# Side-chain replacements in a nanobody directed at a YceI-like protein

The starting design was a nanobody of 113 residues, modelled against a lipid/polyisoprenoid-binding YceI-like domain-containing protein. It lay across several of the target's strands and the loops beside them. All structures and effects on binding described here came from calculation, and none from experiment.

Target sequence: MRGESPRKGIILMSTPSTPTQTAVTTWNLDPVHSIAEFKVKHMMISNVKGQFTGISGVLELDEKQIVNSRVEATIDASTVQTRDAGRDTHLKSADFFDVEKYPALTFRSTRIKQAEEGELRVTGDLTIRGVTREVVFRVEGPTPPSKDPWGGTRIGLSASTKINRKDFGLNWNSALEAGGILVGDEVGITLDVEFIKA

Starting nanobody: DVQLVESGGGLVQPGGSLRLSCAASESNFSAFAMAWYRQGPGEQRELVAVIFPSGYTEYADSVKGRFTISRDNAKNMVYLLMSNLRPEDTAVYYCNRAPGAPWGQGTQVTVSS

Modelled complex:
């Protein structure tokens, strides 16, 4: 008898596990239960926080070798919220995100490494305002799959990184401040996301 | 991997209408933002319209009120309905997604009397 897996319609046989194309599963980001947050220092004493709610994405998860997985994500820049309507309007304007010209922030992974226990380093291309830079996210998860009340299967991920906004051409000194009060160049980014098995 | 095929361009008189189509060959089409761009002679490619998975749309100022982007996720299609066309709308039109895929060949729209 062969160690080859049965193909279809016939027979029987057991084999040692073999790689199959079904080792990779596709998961869609659930925008209702996912958020991207950012923070930046204001006057070096406190953090100003904002968020984007219009996030979407696809995870191609290699369940046997997670480092072979891929993720792509998109953020609708018009969903920026900082609890100040005037600041939100300014952030959408040509002075900052210019959402009419660059409506999407995007990320595409290029490399995934196992770091410490339960942690991954996800390297990829982040595009903001038409400028692409390589960034590394520290990722915790995925969680063990859980069934939801609607018959779907869900996993969760948390991701974080820090960027320098000037690397993306966001050089205006009043981008987050009225009246010329400076904010720092470093932007902390945190994502808390859920994926639903497709 | 992802292939984008534009169609529906042609020659049309000023004030006329055209509907462009974009067929995308990918799984999970519904998870990506889709957009139309155009490139006139000697010009850089510019964004015309975008539609997000949420249904939110945004348009370049030059086409607001005249163009409408839409999508059919069941067919993996994106459309651009262009109304009240002007000579300055003459360009090669391309679709793409965000994050970007390799560009297709585009479809020529020519508006002349």

Residues are numbered sequentially along each chain, not by an antibody numbering scheme.

In the nanobody's CDR1, N28 and F32 rested against target V58, F32 also reached target E72, and the backbone of A31 formed a hydrogen bond with target S56. In CDR2, V50 and F52 covered target P103, with F52 extending to target D76 and A104, while Y56 lay against target D76 and S78. In CDR3, R97 formed a salt bridge with target E72, P99 sat against target E72 and T106, and the backbones of A98 and G100 were hydrogen-bonded to target T74 and R108, respectively.

The framework also took part, with L47 touching target K101 and P103. Target E100 had mixed company: it formed a salt bridge with the nanobody's K64 but lay near the nanobody's similarly charged E58 and D61.

Each variant was built from, and compared with, the best design so far, called the reference. The starting design was the first reference.

## CDR2 and the surface around target P103

The paired CDR2 replacements S54→K and E58→P were predicted to impair binding severely. In the reference, S54 only grazed target D76, and E58 lay against target E100. A lysine near an aspartate and the removal of an acid near a glutamate both looked reasonable by charge, yet the variant could not be placed reliably on the target. Lysine may have been too long for its site, or proline may have distorted the backbone, but the two effects could not be separated.

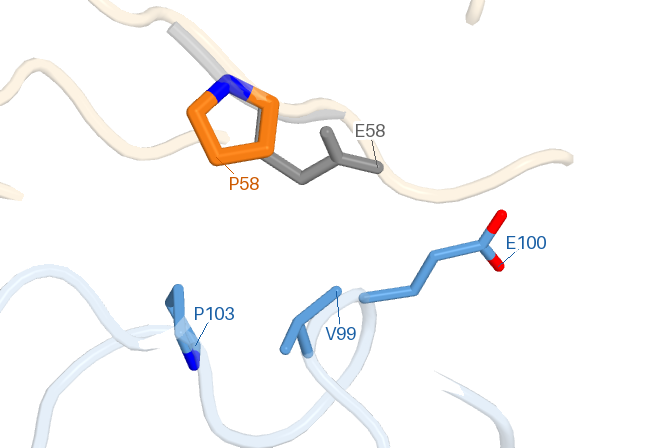
The nanobody's E58→P near target V99, E100 and P103, with the variant laid onto the reference pose, the old side chain in gray, the new one in orange and target residues in blue. Each close-up shows one of several predicted models, with close polar atoms joined by dashes; the discussion ignores those that don't recur across predictions.

Combining F52→V with P53→G, also in CDR2, was predicted to impair binding greatly. The F52 ring had spanned target D76, P103 and A104, whereas P53 made only slight contact with target S56. No dependable arrangement of the complex emerged. Valine offers much less surface than phenylalanine, and glycine loosens a backbone that proline restrains, so either replacement could have been responsible.

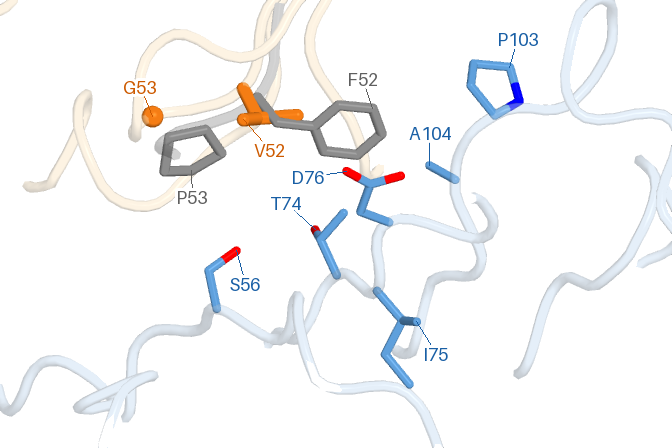
F52→V and P53→G superimposed on the reference pose, with target S56, T74, D76, P103 and A104 among the residues drawn.

A variant carrying F52→L and E58→T was likewise predicted to impair binding by a wide margin. Leucine kept position 52 hydrophobic but lacked the flat ring that had covered target P103. Threonine removed the negative charge beside target E100. Its position on the target was too uncertain to assign new contacts, and any relief of repulsion was evidently not enough.

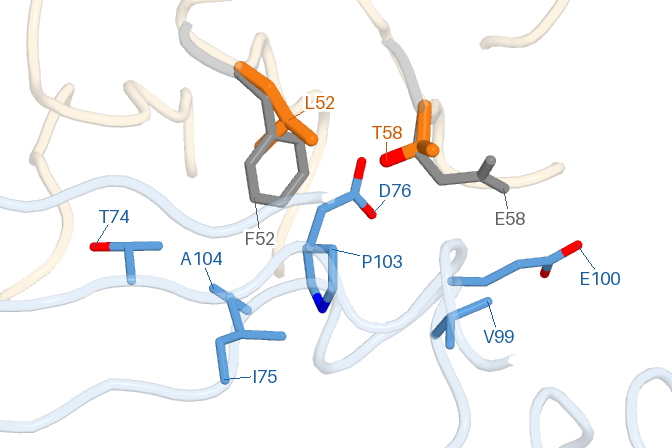
F52→L and E58→T laid onto the reference pose, near target D76, E100, P103 and A104.

## CDR contacts along the target's strands

The single CDR1 replacement F32→Y was predicted to impair binding sharply. F32 had fitted against target V58 and E72, and with tyrosine there the model no longer settled on a convincing complex. The two side chains differ only by a hydroxyl group. This suggested that the ring's tip had little spare room, or that a polar group there lacked a suitable partner.

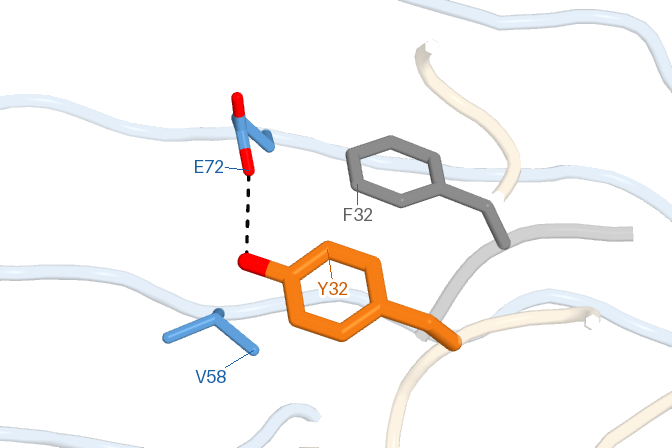
The nanobody's F32→Y beside target V58 and E72.

On its own, S54→N in CDR2 was predicted to impair binding heavily. The serine had only brushed target D76, and the variant gave no trustworthy contacts for comparison, so the contacts did not explain the loss. A small residue may have been needed for fit or for loop shape, which would also be consistent with the earlier lysine variant.

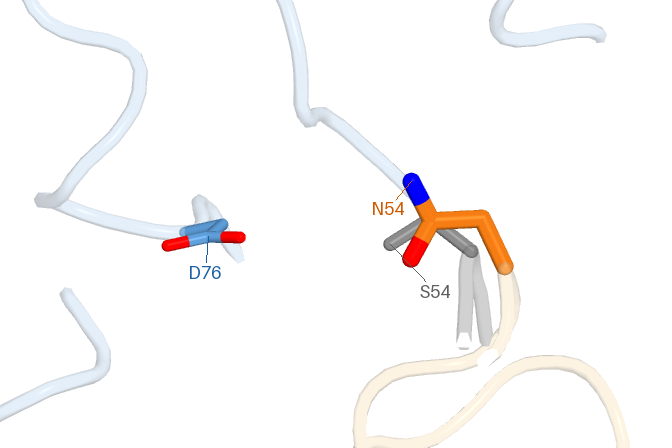
S54→N next to target D76, with the variant overlaid on the reference pose.

In CDR3, R97→H was predicted to impair binding substantially. The arginine had paired with target E72, although it also lay near the positive charge of target R108. The variant's placement was unreliable. Histidine is shorter and mostly uncharged at neutral pH, so it probably could not maintain the salt bridge.

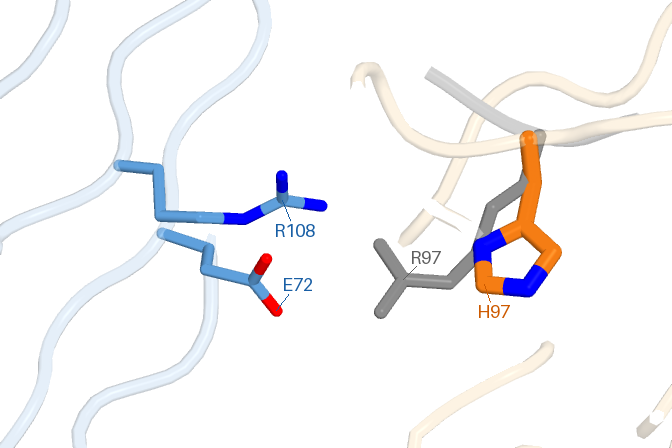
R97→H shown in the reference pose with target E72 and R108.

Made alone, F52→L in CDR2 was again predicted to impair binding severely. The ring's contacts with target D76, P103 and A104 gave way to no well-defined interface. This variant showed that the leucine was sufficient for a large predicted loss without E58→T. Aromatic faces stack well against proline rings, and a branched aliphatic side chain was probably a poor substitute over target P103.

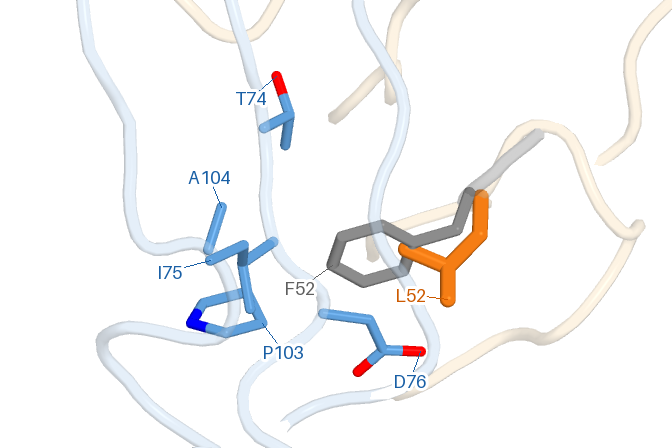
F52→L placed on the reference pose, facing target T74, I75, D76, P103 and A104.

Together, A33→D in CDR1 and P99→A in CDR3 were predicted to impair binding greatly. A33 had been in marginal contact with target T74, and P99 had nestled against target E72 and T106. The modelled complex became uncertain. Aspartate may have put a charge in a confined space, while alanine may have relaxed the backbone between the hydrogen-bonding residues on either side of it. Neither replacement was tested alone.

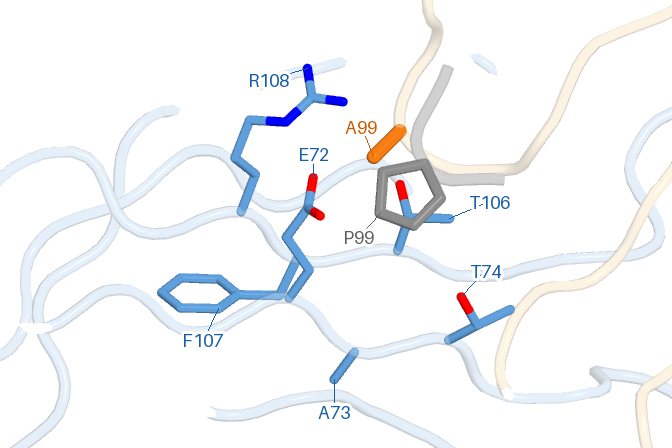
P99→A overlaid on the reference pose, with target E72, T74, T106 and R108 among the residues shown.

Another large predicted impairment of binding came from S54→R in CDR2 with P99→L in CDR3. Arginine replaced the small serine at the edge of target D76, and leucine replaced the proline against target E72 and T106. The variant found no credible position on the target. As with lysine and asparagine, extra bulk at position 54 could have been enough, so the cost of losing the proline remained unknown.

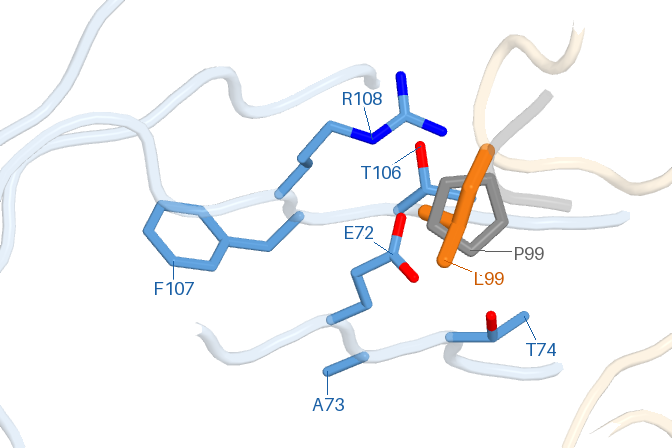
P99→L superimposed on the reference pose, near target E72, T74, T106 and R108.

## Aromatic and charged contacts across the interface

The CDR2 pair V50→L and F52→R was predicted to impair binding drastically. Both original residues had touched target P103, and the variant yielded no reliable complex. Arginine might in principle have paired with target D76, but it removed the aromatic ring, as every earlier replacement at position 52 had done. The larger leucine may also have crowded the patch.

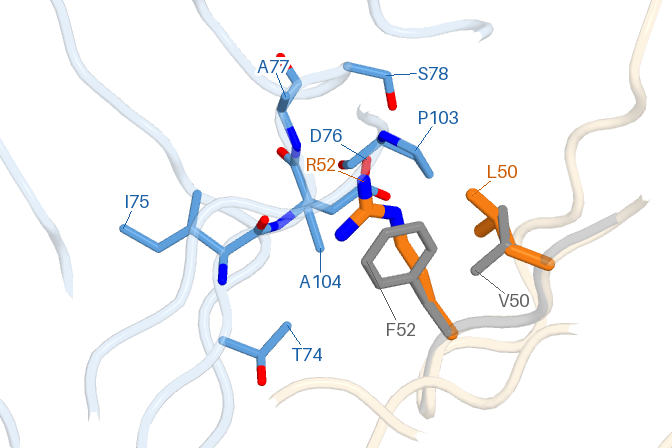
V50→L and F52→R laid onto the reference pose, with target D76, S78, P103 and A104 among the residues drawn.

With F32→K in CDR1 and Y56→S in CDR2, the nanobody's binding was predicted to be greatly impaired. One lost ring had met target V58 and E72, and the other had met target D76 and S78. The interface could no longer be modelled with confidence. Lysine was presumably a poor match for the nonpolar target V58, and serine offered little reach, but their shares of the loss were unresolved.

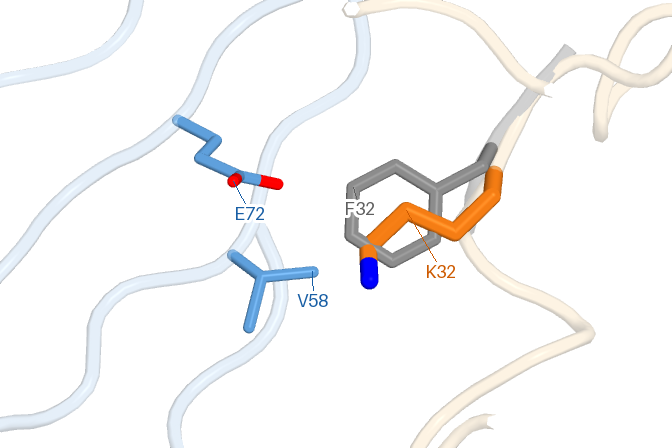
The nanobody's F32→K beside target V58 and E72.

R97→Q in CDR3 was predicted to impair binding strongly. Neutral glutamine removed both the attraction to target E72 and the possible repulsion from target R108, and the resulting complex was poorly defined. Taken with the histidine variant, this suggested that arginine's charge and reach were worth more than its proximity to target R108 cost.

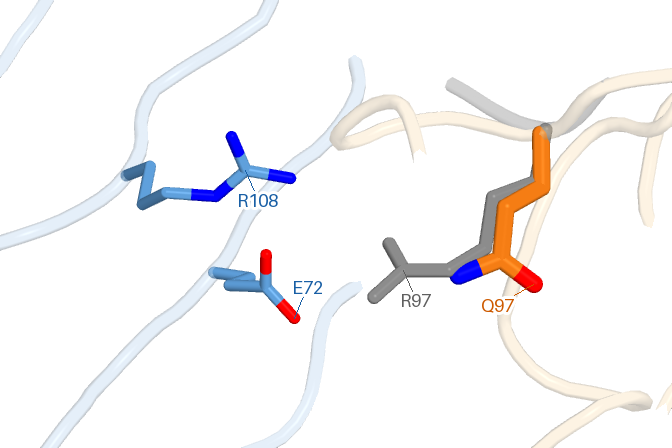
R97→Q overlaid on the reference pose, near target E72 and R108.

The CDR2 replacements Y56→R and E58→N were together predicted to improve binding. Where tyrosine had simply lain against target D76 and S78, arginine kept contact with D76, added a salt bridge to it and formed a hydrogen bond with S78. Where glutamate had faced the like charge of target E100, asparagine formed a hydrogen bond with that residue's backbone and touched target P103. Both replacements plausibly suited this acidic part of the target, though neither could be credited alone. This variant became the reference.

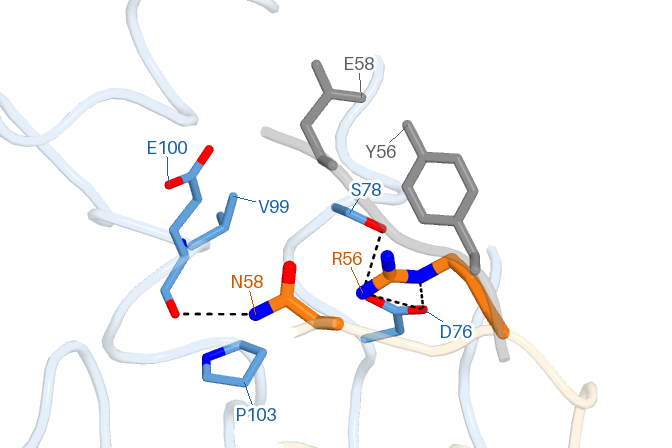
The nanobody's Y56→R and E58→N with target D76, S78, V99, E100 and P103.

## Around the backbone hydrogen bonds

Introducing A31→H in CDR1 and N58→G in CDR2 was predicted to improve binding over the new reference. Histidine retained the backbone hydrogen bond to target S56, while its side chain reached target N28 and V58 and formed a hydrogen bond with that asparagine. Glycine gave up the contacts with target E100 and P103 and made no lasting ones of its own. Elsewhere, the nanobody's L47 touched target K101, as it had at the start, and its F52 gained contact with target T74.

The added histidine contacts offered a likely explanation, but glycine could also have helped CDR2 settle. The side-chain contacts of the nanobody's N58 were evidently dispensable in this combination. Both replacements were carried into the next reference.

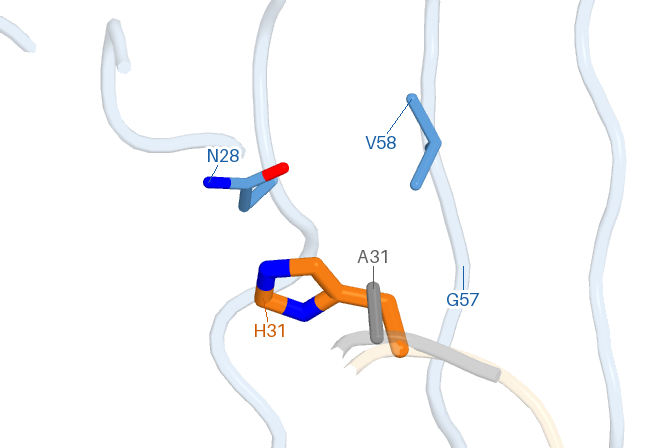
The nanobody's A31→H near target N28, G57 and V58.

The CDR3 replacement A98→L was predicted to improve binding. Leucine made the same backbone hydrogen bond to target T74 as alanine had, with no new steady contact. Meanwhile, the nanobody's H31 lost its backbone bond to target S56 and its contact with target V58, and F52 no longer touched target T74. These contacts did not account for the gain. Leucine may have supported the shape of CDR3, but that was conjecture. The replacement was kept.

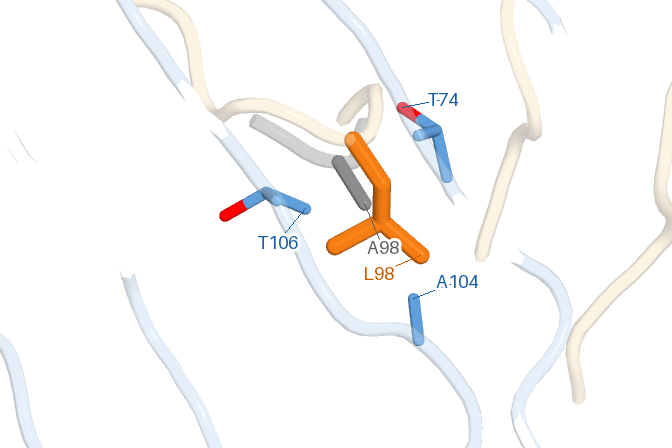
The nanobody's A98→L with target T74, A104 and T106.

## The complete interface

The best design carried A31→H, Y56→R, E58→G (by way of asparagine) and A98→L. Together these replacements were predicted to improve binding greatly over the starting design, and the interface was modelled with confidence.

Final nanobody: DVQLVESGGGLVQPGGSLRLSCAASESNFSHFAMAWYRQGPGEQRELVAVIFPSGRTGYADSVKGRFTISRDNAKNMVYLLMSNLRPEDTAVYYCNRLPGAPWGQGTQVTVSS

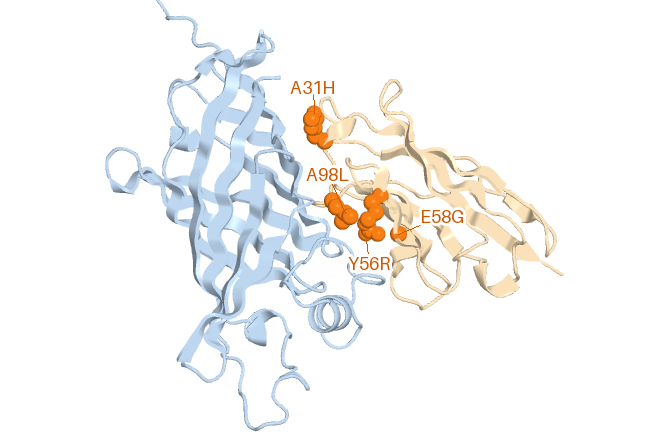
The final complex, with the target in pale blue, the nanobody in pale orange and the side chains that differ from the start as orange spheres.

## What the predictions favored at this site

The predictions favored phenylalanine at two nanobody positions: 32, against target V58 and E72, and 52, over target D76, P103 and A104. They also favored arginine at 97, paired with target E72, and the small serine at 54. Single replacements supported each of these preferences, and even similar side chains, such as tyrosine at 32 or leucine at 52, were changes to avoid.

Around that core, the favored nanobody had arginine at 56 to engage target D76 and S78, histidine at 31 to reach target N28, and a neutral asparagine or glycine in place of the acid at 58, near target E100. These preferences came from paired replacements and were less firmly assigned. Leucine was favored over alanine at 98, for reasons the contacts left open.

The best design also preserved the CDR3 backbone bonds to target T74 and R108, and the framework contacts of L47 and K64. The nanobody's A33, V50, P53 and P99 were changed only in pairs that fared poorly, so keeping them was the cautious choice. Overall, the predictions favored matching the target's acidic residues with suitably placed positive or neutral side chains, provided the aromatic contacts stayed intact and position 54 stayed small.